# Designing a helical minibinder against a DUF1403 domain protein

## The surface under the binder

The target was a DUF1403 domain-containing protein from Hyphomicrobiales, and the surface covered by the binder was mostly helical. Target residues Met5, Ala6, Thr9, Leu13 and Leu16 lined one stretch, and Leu196, Ala199, Leu200 and Ala203 lined another. This largely greasy floor also carried positive charge, from Arg180, Arg192 and Arg207.

Target sequence: MVPYMAGSTLNSLDNLFPSDAPWLGAWRQRLALKAAAAAIKLMRRTEDESALRDAWYLRQDEDDPGPAGNVLLAWRKLAGRSLPPSSENLQSVADLLGIIWSNDFDELVARIEEDVRTGAPAPLVAARAGTEVMRENPNAEALAWWVADLALSWRMGWSPAVPLLGLQIHAPLLRTGPDRRRGRPGDPFFERAACLAAALGAAEACRLAVGISQRAERLRAVELKLRSKAAGGVIALLMTDDAVSGSLTTGTMTRWASRRLFERLHQFEAVRELSGRATFRLYGL

The binder was a 64-residue minibinder. Its first helix supplied most of the contacts, with acidic residues facing the arginines: Glu8 paired with Arg180, Asp9 and Glu12 with Arg192, and Glu22 with Arg207.

Starting binder sequence: MSKEDDEEDKREIAIVIKAMMESVKAVIEYLRNNKGGMSKEERKELIEMLEEMYKVLKDLLKNL

Modelled complex:
């Protein structure tokens, strides 16, 4: 049966990653970026991953990240959140996504919690949660996918959550049923689409983990060679986030020292240069 | 069930099997490159089990 086979794909993620791997934060936040880039298209916006990174990582402290940055922040909250959620958590996400919710989220949270307790396959728990969002507000598809991903992680016991389904919103392979329309929360065939999205999302997450873990290993090796206490703080940020500004300043690092550090890390292939430009560079694992 | 329903089921099952094969392949690659938390013997045994799982999935896909 497709739901149980999709569940086996999710178990591969459980087997791959010890709960204390230092690069897991970077991996979760990379998945959050990819999910946000997919979700923002549902909101009739055109920002890609690069534009979302710029809106978030290049903002001044306390500056409004803007509408695109708010979508990324919503998915970052998923990827950094301990489970279970509160109604206040879901309301703040709805606000970030610009989605009006007429009731509080208490009933939604209670329905997901009940479904988790009954032990249904994780992709079905996710599908039901997303469908419930669409039932309440048919214009809330971005929130529906966000809540589906929340419910998936909750059912799997993943804390913080792992964004998976959001990456697959526009995947051509999610077109199921007789008319081959995009599988959407609330559609009659969405449970089938969610199973496919879980399997495809898990496979992509595994591929990302291989690359990120290899760069994390090189980053650790360079850290040992540098013998720099100040560099350790920057390296810790690289392990826990999708990207870091090449001009980062800290209490112990000037922007010029950071630029030199990132040039060395890039030469050692311990980080990628994510921006493709000479200034305002972003680096990540 | 109709013939179109059977073909759609086979399509969906194939998608899931291919995704499982990709995940297994990635886990094998990770285990070959990472020493932490597991003995050499434990890693070897897990890799061998995953390689057998990949073969079973490949056969399932071929016979679908």
């Amino acid at each position: 049966m497709v739901p149980y086979m999709a569940g086996s794909t999710l178990n591969s993620l459980d087997n791959l990653f010890p709960s204390d791997a230092p690069w897991l934060g970077a991996w979760r936040q990379r998945l959050a970026l990819k999910a946000a880039a997919a979700a923002i298209k549902l909101m009739r916006r055109t920002e890609d991953e690069s534009a979302l990174r710029d809106a978030w990582y290049l903002r001044q402290d306390e500056d409004d990240p803007g509408p695109a940055g708010n979508v990324l922040l919503a998915w970052r909250k998923l990827a950094g959140r301990s489970l279970p959620p509160s109604s206040e958590n879901l309301q703040s996400v709805a606000d970030l996504l610009g989605i009006i919710w007429s009731n509080d989220f208490d009933e939604l949270v209670a329905r997901i919690e009940e479904d988790v307790r009954t032990g249904a396959p994780a992709p079905l728990v996710a599908a039901r949660a997303g469908t419930e969002v669409m039932r309440e507000n048919p214009n809330a598809e971005a929130l529906a996918w966000w809540v589906a991903d929340l419910a998936l992680s909750w059912r799997m016991g993943w804390s913080p959550a792992v964004p998976l389904l959001g990456l697959q919103i526009h995947a051509p392979l999610l077109r199921t049923g007789p008319d081959r329309r995009r599988g959407r929360p609330g559609d009659p065939f969405f449970e089938r689409a969610a199973c496919l999205a879980a399997a495809l999302g898990a496979a992509e997450a595994c591929r990302l983990a291989v690359g990120i873990s290899q760069r994390a290993e090189r980053l650790r090796a360079v850290e040992l060679k540098l013998r720099s206490k100040a560099a350790g703080g920057v390296i810790a940020l690289l392990m826990t986030d999708d990207a870091v500004s090449g001009s980062l300043t800290t209490g112990t690092m000037t922007r010029w020292a950071s630029r030199r550090l990132f040039e060395r890390l890039h030469q050692f292939e311990a980080v990628r240069e994510l921006s493709g430009r000479a200034t305002f560079r972003l680096y990540g694992l | 069930m109709s013939k179109e329903d059977d073909e759609e089921d086979k399509r969906e099952i194939a998608i899931v099997i291919k995704a499982m094969m990709e995940s297994v392949k990635a886990v094998i690659e990770y285990l070959r490159n990472n020493k932490g938390g597991m003995s050499k013997e434990e890693r070897k045994e897990l890799i061998e089990m995953l390689e057998e799982m990949y073969k079973v999935l490949k056969d399932l896909l071929k016979n679908l």

Everything that follows is computed, structures and outcomes alike: each verdict came from how a structure prediction model scored the interface, not from a laboratory measurement.

## Around Trp23 and Val210

The first design carried Y30I/N34A, one mutation late in helix 1 and one in the loop after it. It ranked higher than the starting binder in the prediction and became the current lead. Tyr30 had rested on the target's Trp23 and Ser213, whereas Ile30 settled against Leu16, Ala209 and Val210. Asn34 had only grazed Ser213, and Ala34 made no lasting contact. The binder's Arg11 lost its hydrogen bonds to the backbone of target residues Leu173 and Arg175, so the gain came despite a loss elsewhere. A plausible reason is that an aliphatic side chain suited the aliphatic neighbors at position 30, though the two mutations were not separated.

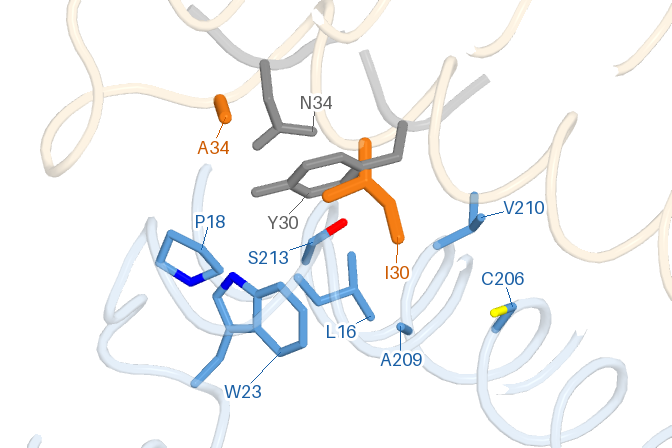
Y30I/N34A near target residues Leu16, Trp23, Ala209, Val210 and Ser213, with the old side chains in gray, the new ones in orange and the target's residues in blue. Throughout, dashed lines are the polar contacts of just the one model drawn; the text counts only contacts that most of the models share.

The next design, R11L/E29R, changed two charged positions on helix 1. It was expected to reduce affinity by a wide margin, and the current lead stayed in place. In the lead, Arg11 made only slight contact with the target's Leu173, while Glu29 lay along Val210 and hydrogen-bonded to Gln214. The model could not place the mutated binder reliably, so no new contacts can be read. Reversing the charge at position 29, near a surface rich in arginine, may have contributed.

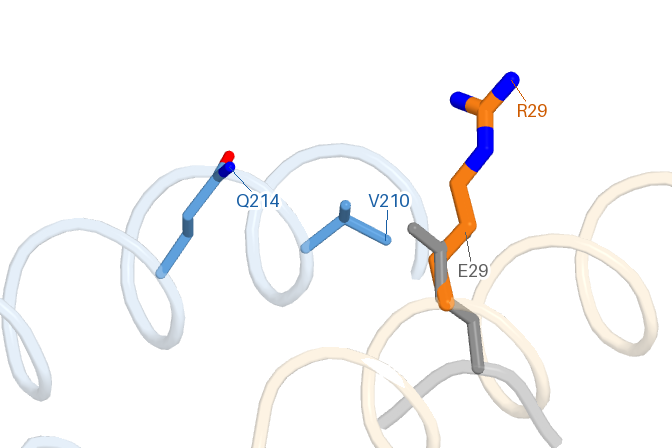
E29R beside target residues Val210 and Gln214.

## From Arg207 to the Met5 stretch

E22M/L31I came next, with both mutations on helix 1. This design fell far behind the current lead in the prediction and was not carried forward. Glu22 had formed a salt bridge with the target's Arg207, but Met22 merely grazed Ala203. Residue 31 went from no lasting contact as Leu to a light touch on Asn15 as Ile. The likeliest cost was the lost charge pairing, since methionine is neutral.

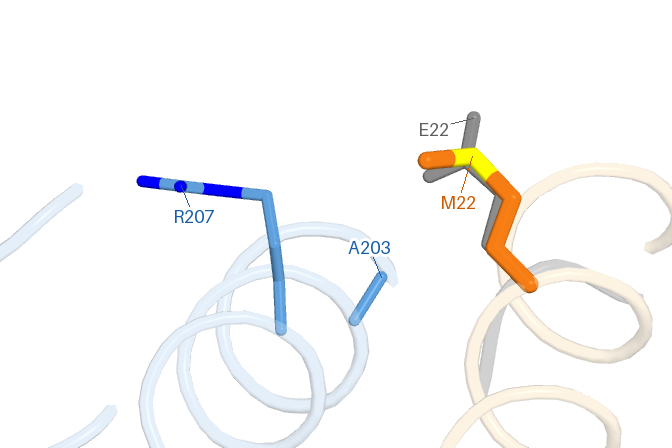
E22M beside target residues Ala203 and Arg207.

I13A/M20V trimmed two greasy side chains on helix 1. The design ranked lower, and the lead was kept. Position 13 moved from the target's Met5 to Met1, while Val20 still reached the same Met5, Ser8 and Thr9 that Met20 had touched. Elsewhere, the binder's Ile15 lost its packing against Leu196 and Leu200, and Ser23 lost a hydrogen bond to the backbone of Ala203. Smaller side chains probably filled the interface less well, but the pair leaves open which one mattered more.

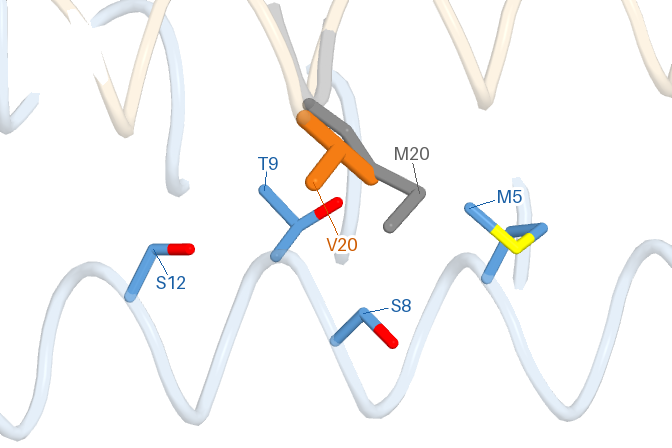
M20V beside target residues Met5, Ser8 and Thr9.

In R11N/V27A, a charged residue became neutral and a valine became alanine. The design was expected to reduce affinity strongly, so the lead again went unchanged. Arg11's faint contact with Leu173 vanished. Val27 had nestled against the target's Leu16, while Ala27 only skimmed Ser12. Alanine's smaller size may explain the weaker packing at position 27, though Arg11 changed at the same time.

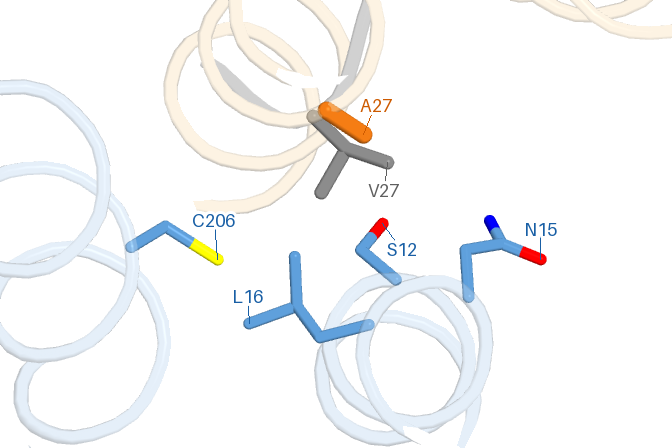
V27A beside target residues Ser12 and Leu16.

E22W/L46F placed an aromatic ring on each helix. It came out far behind in the prediction, and the lead was retained. Before the change, Glu22 held its salt bridge with Arg207, and Leu46 on helix 2 leaned on the target's Asn15. The predicted placement of the new design was too uncertain to interpret. Tryptophan is both bulky and uncharged, so it could not have replaced the salt bridge.

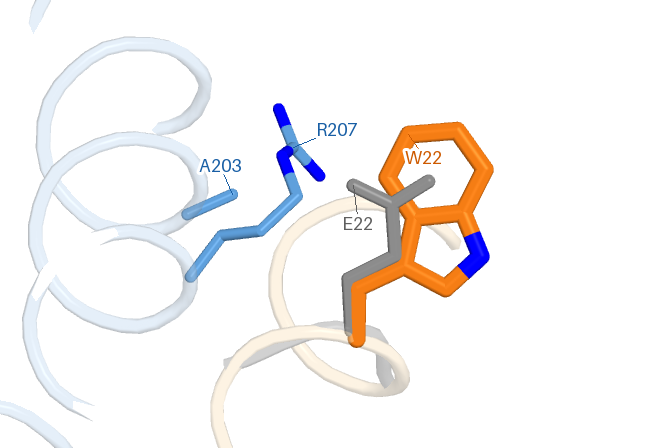
E22W beside target residues Ala203 and Arg207.

## The Ala199 patch and its neighbors

V16I/L46S enlarged a side chain in the middle of helix 1 and made one on helix 2 small and polar. It ranked higher than the current lead and replaced it. Val16 had touched the target's Met5 and Ala199; Ile16 lay against Ala6, Cys195, Leu196 and Ala199. Leu46 gave up its packing on Asn15, and Ser46 made only passing contact with Leu16. The extra carbon of isoleucine probably helped fill the patch, although the effect of L46S was not isolated.

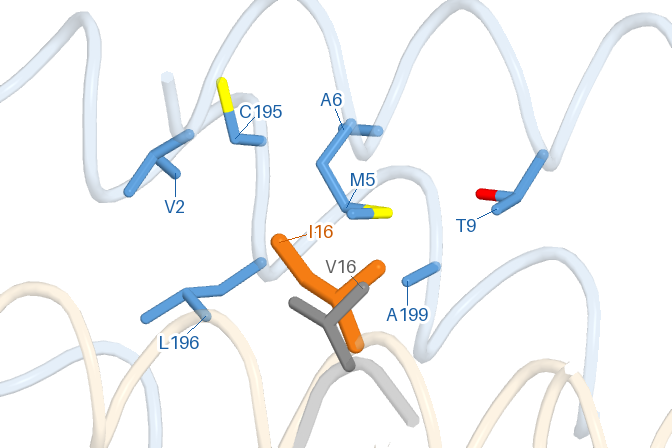
V16I beside target residues Met5, Ala6, Cys195, Leu196 and Ala199.

E22V/M49V was then tried on this new lead. It was expected to reduce affinity, and it was set aside. The salt bridge from Glu22 to Arg207 gave way to packing of Val22 against Ala203 and Arg207. On helix 2, Met49 had covered the target's Leu16, but Val49 made no steady contact. The binder also shifted on the surface. Packing against Arg207 apparently did not make up for the missing negative charge, with the loss at position 49 a possible second cause.

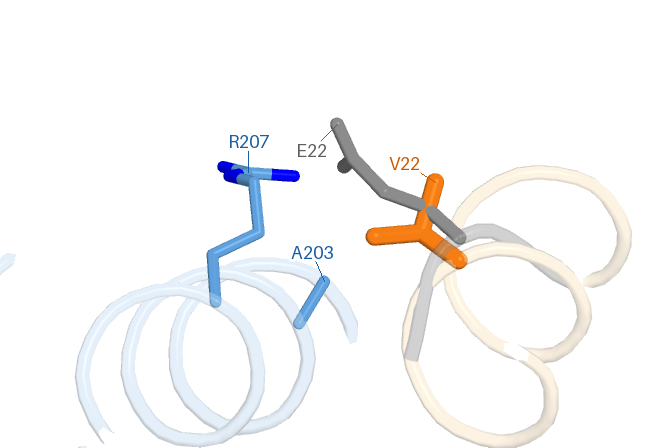
E22V beside target residues Ala203 and Arg207.

I17F/A26N put a larger aromatic residue at 17 and a polar one at 26. This design came out behind in the prediction, leaving the lead in place. Phe17 gained contact with the target's Met5, and Asn26 kept Cys206 while adding Val210. Yet the binder shifted, and Glu12 lost its packing on Arg192 and Ile16 its packing on Cys195. The local contacts alone do not explain the drop; the added bulk may have forced the shift.

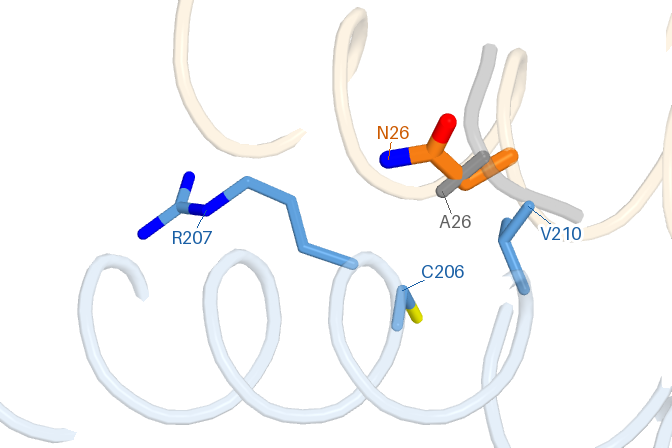
A26N beside target residues Cys206 and Val210.

A19L/K35E enlarged a small helix 1 residue and reversed a charge in the loop. It ranked far lower, and the lead was not replaced. Ala19 had fitted against the target's Ala199 and Leu200; Leu19 kept both and added Ala203. Lys35 had packed on Glu217, with a hydrogen bond from its own backbone, but Glu35 scarcely met that residue. The binder moved as well. Repulsion between two acids at position 35 is one likely contributor, and crowding at position 19 is another.

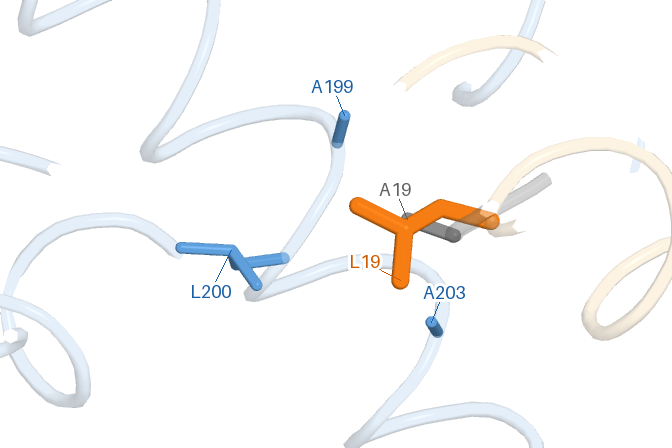
A19L beside target residues Ala199, Leu200 and Ala203.

I16V/L57I returned position 16 to valine and altered helix 2. It was expected to reduce affinity by a large margin, and the lead was kept. Ile16's packing on Ala6, Cys195, Leu196 and Ala199 dwindled to light touches on Met5, Thr9, Leu196 and Ala199. Leu57's slight contact with Thr9 disappeared in the isoleucine version. The shorter valine probably filled the patch less fully, in keeping with the earlier change in the other direction.

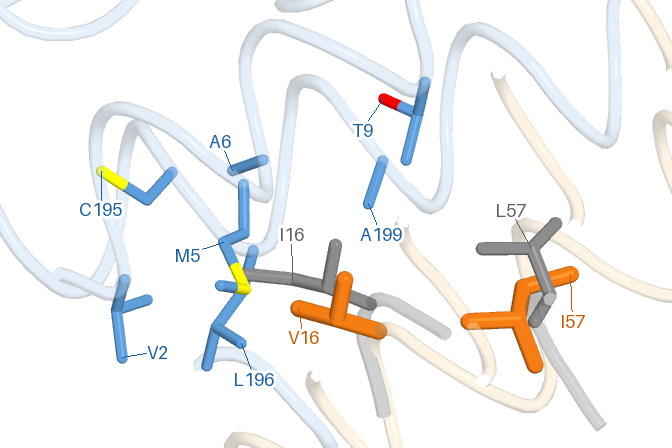
I16V/L57I near target residues Met5, Ala6, Thr9, Cys195, Leu196 and Ala199.

## Leu16 and the arginines

R11E/L50M reversed a charge on helix 1 and swapped one greasy residue for another on helix 2. The design ranked lower, so the lead was unchanged. Arg11 had sat near the like-charged Arg180 of the target, but Glu11 found no lasting contact there. Met50 stayed on Leu16, as Leu50 had. Removing a like charge might have been expected to help, and the direct contacts do not explain why it did not. Ile15 did lose Leu200, and Ile16 lost Cys195.

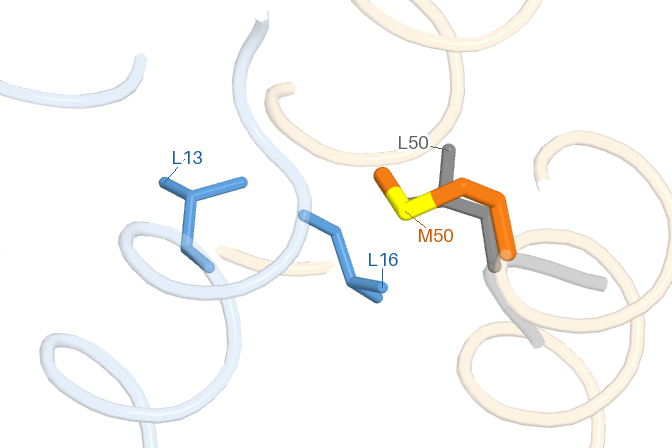
L50M beside target residues Leu13 and Leu16.

E22D/L50Q kept the negative charge at 22 but shortened its side chain, and made position 50 polar. It came out behind in the prediction and was not adopted. Asp22 only grazed Ala203 and Arg207, without the salt bridge Glu22 had made. Gln50 left Leu16 for a slight contact with Asn15. Aspartate's shorter reach probably weakened the charge pairing, while a polar residue at 50 may have added to the loss.

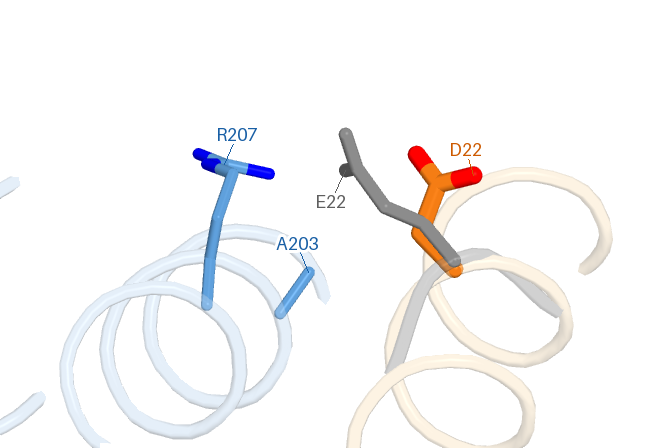
E22D beside target residues Ala203 and Arg207.

The last design, E12D/K35M, shortened another acid and neutralized the loop lysine. It ranked about level with the lead, which therefore stayed. Asp12 kept the salt bridge with the target's Arg192 and the packing on Leu196, trading its packing on Arg192 for Val2. Met35 still packed on Glu217 and kept the hydrogen bond from its backbone. With the main contacts preserved, a similar ranking was unsurprising.

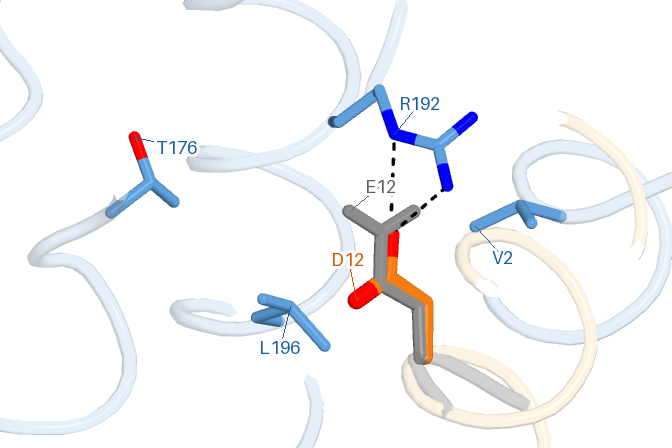
E12D beside target residues Val2, Arg192 and Leu196.

The best design overall was therefore the one carrying Y30I/N34A and V16I/L46S, which ranked far higher than the starting binder in the prediction.

Final binder sequence: MSKEDDEEDKREIAIIIKAMMESVKAVIEILRNAKGGMSKEERKESIEMLEEMYKVLKDLLKNL

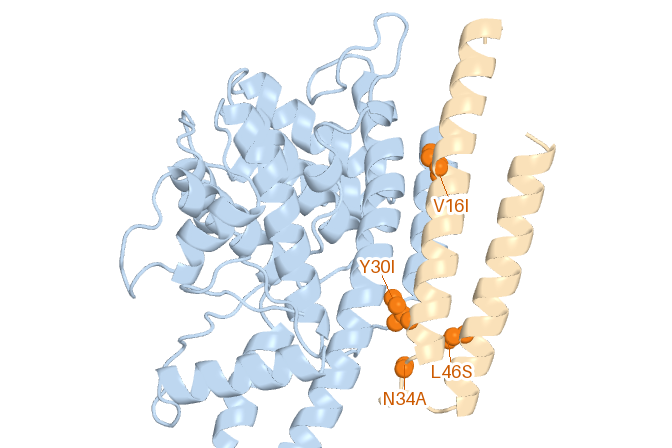
The whole final complex, with the target in pale blue, the binder in pale orange and the side chains that differ from the start as orange spheres.

## What this target wants from a binder

The predictions favored a first helix that was greasy along its center and acidic where it met arginines. Position 22 gave the most repeated lesson: glutamate paired with the target's Arg207, and methionine, tryptophan, valine and even aspartate all came with lower rankings, though always beside a second mutation. Position 12 also met an arginine, Arg192, but there aspartate appeared to serve about as well as glutamate.

Position 16 favored isoleucine over valine against Ala6, Cys195, Leu196 and Ala199. That preference appeared in both directions with different partner mutations, which strengthens it without proving it. Isoleucine at 30 also seemed to suit Ala209 and Val210. Small alanine at 19 and greasy leucine at 50, facing Leu16, were the safer choices, though their alternatives were tested only in pairs.

Position 35 seemed to tolerate lysine or methionine near Glu217, while glutamate there was a risk. Arg11 remained a puzzle: leucine, asparagine and glutamate all appeared in lower-ranked designs, yet its contacts were too slight to say why. On this evidence, the changes to avoid were losing the acid at 22, trimming the greasy center and placing an acid beside Glu217.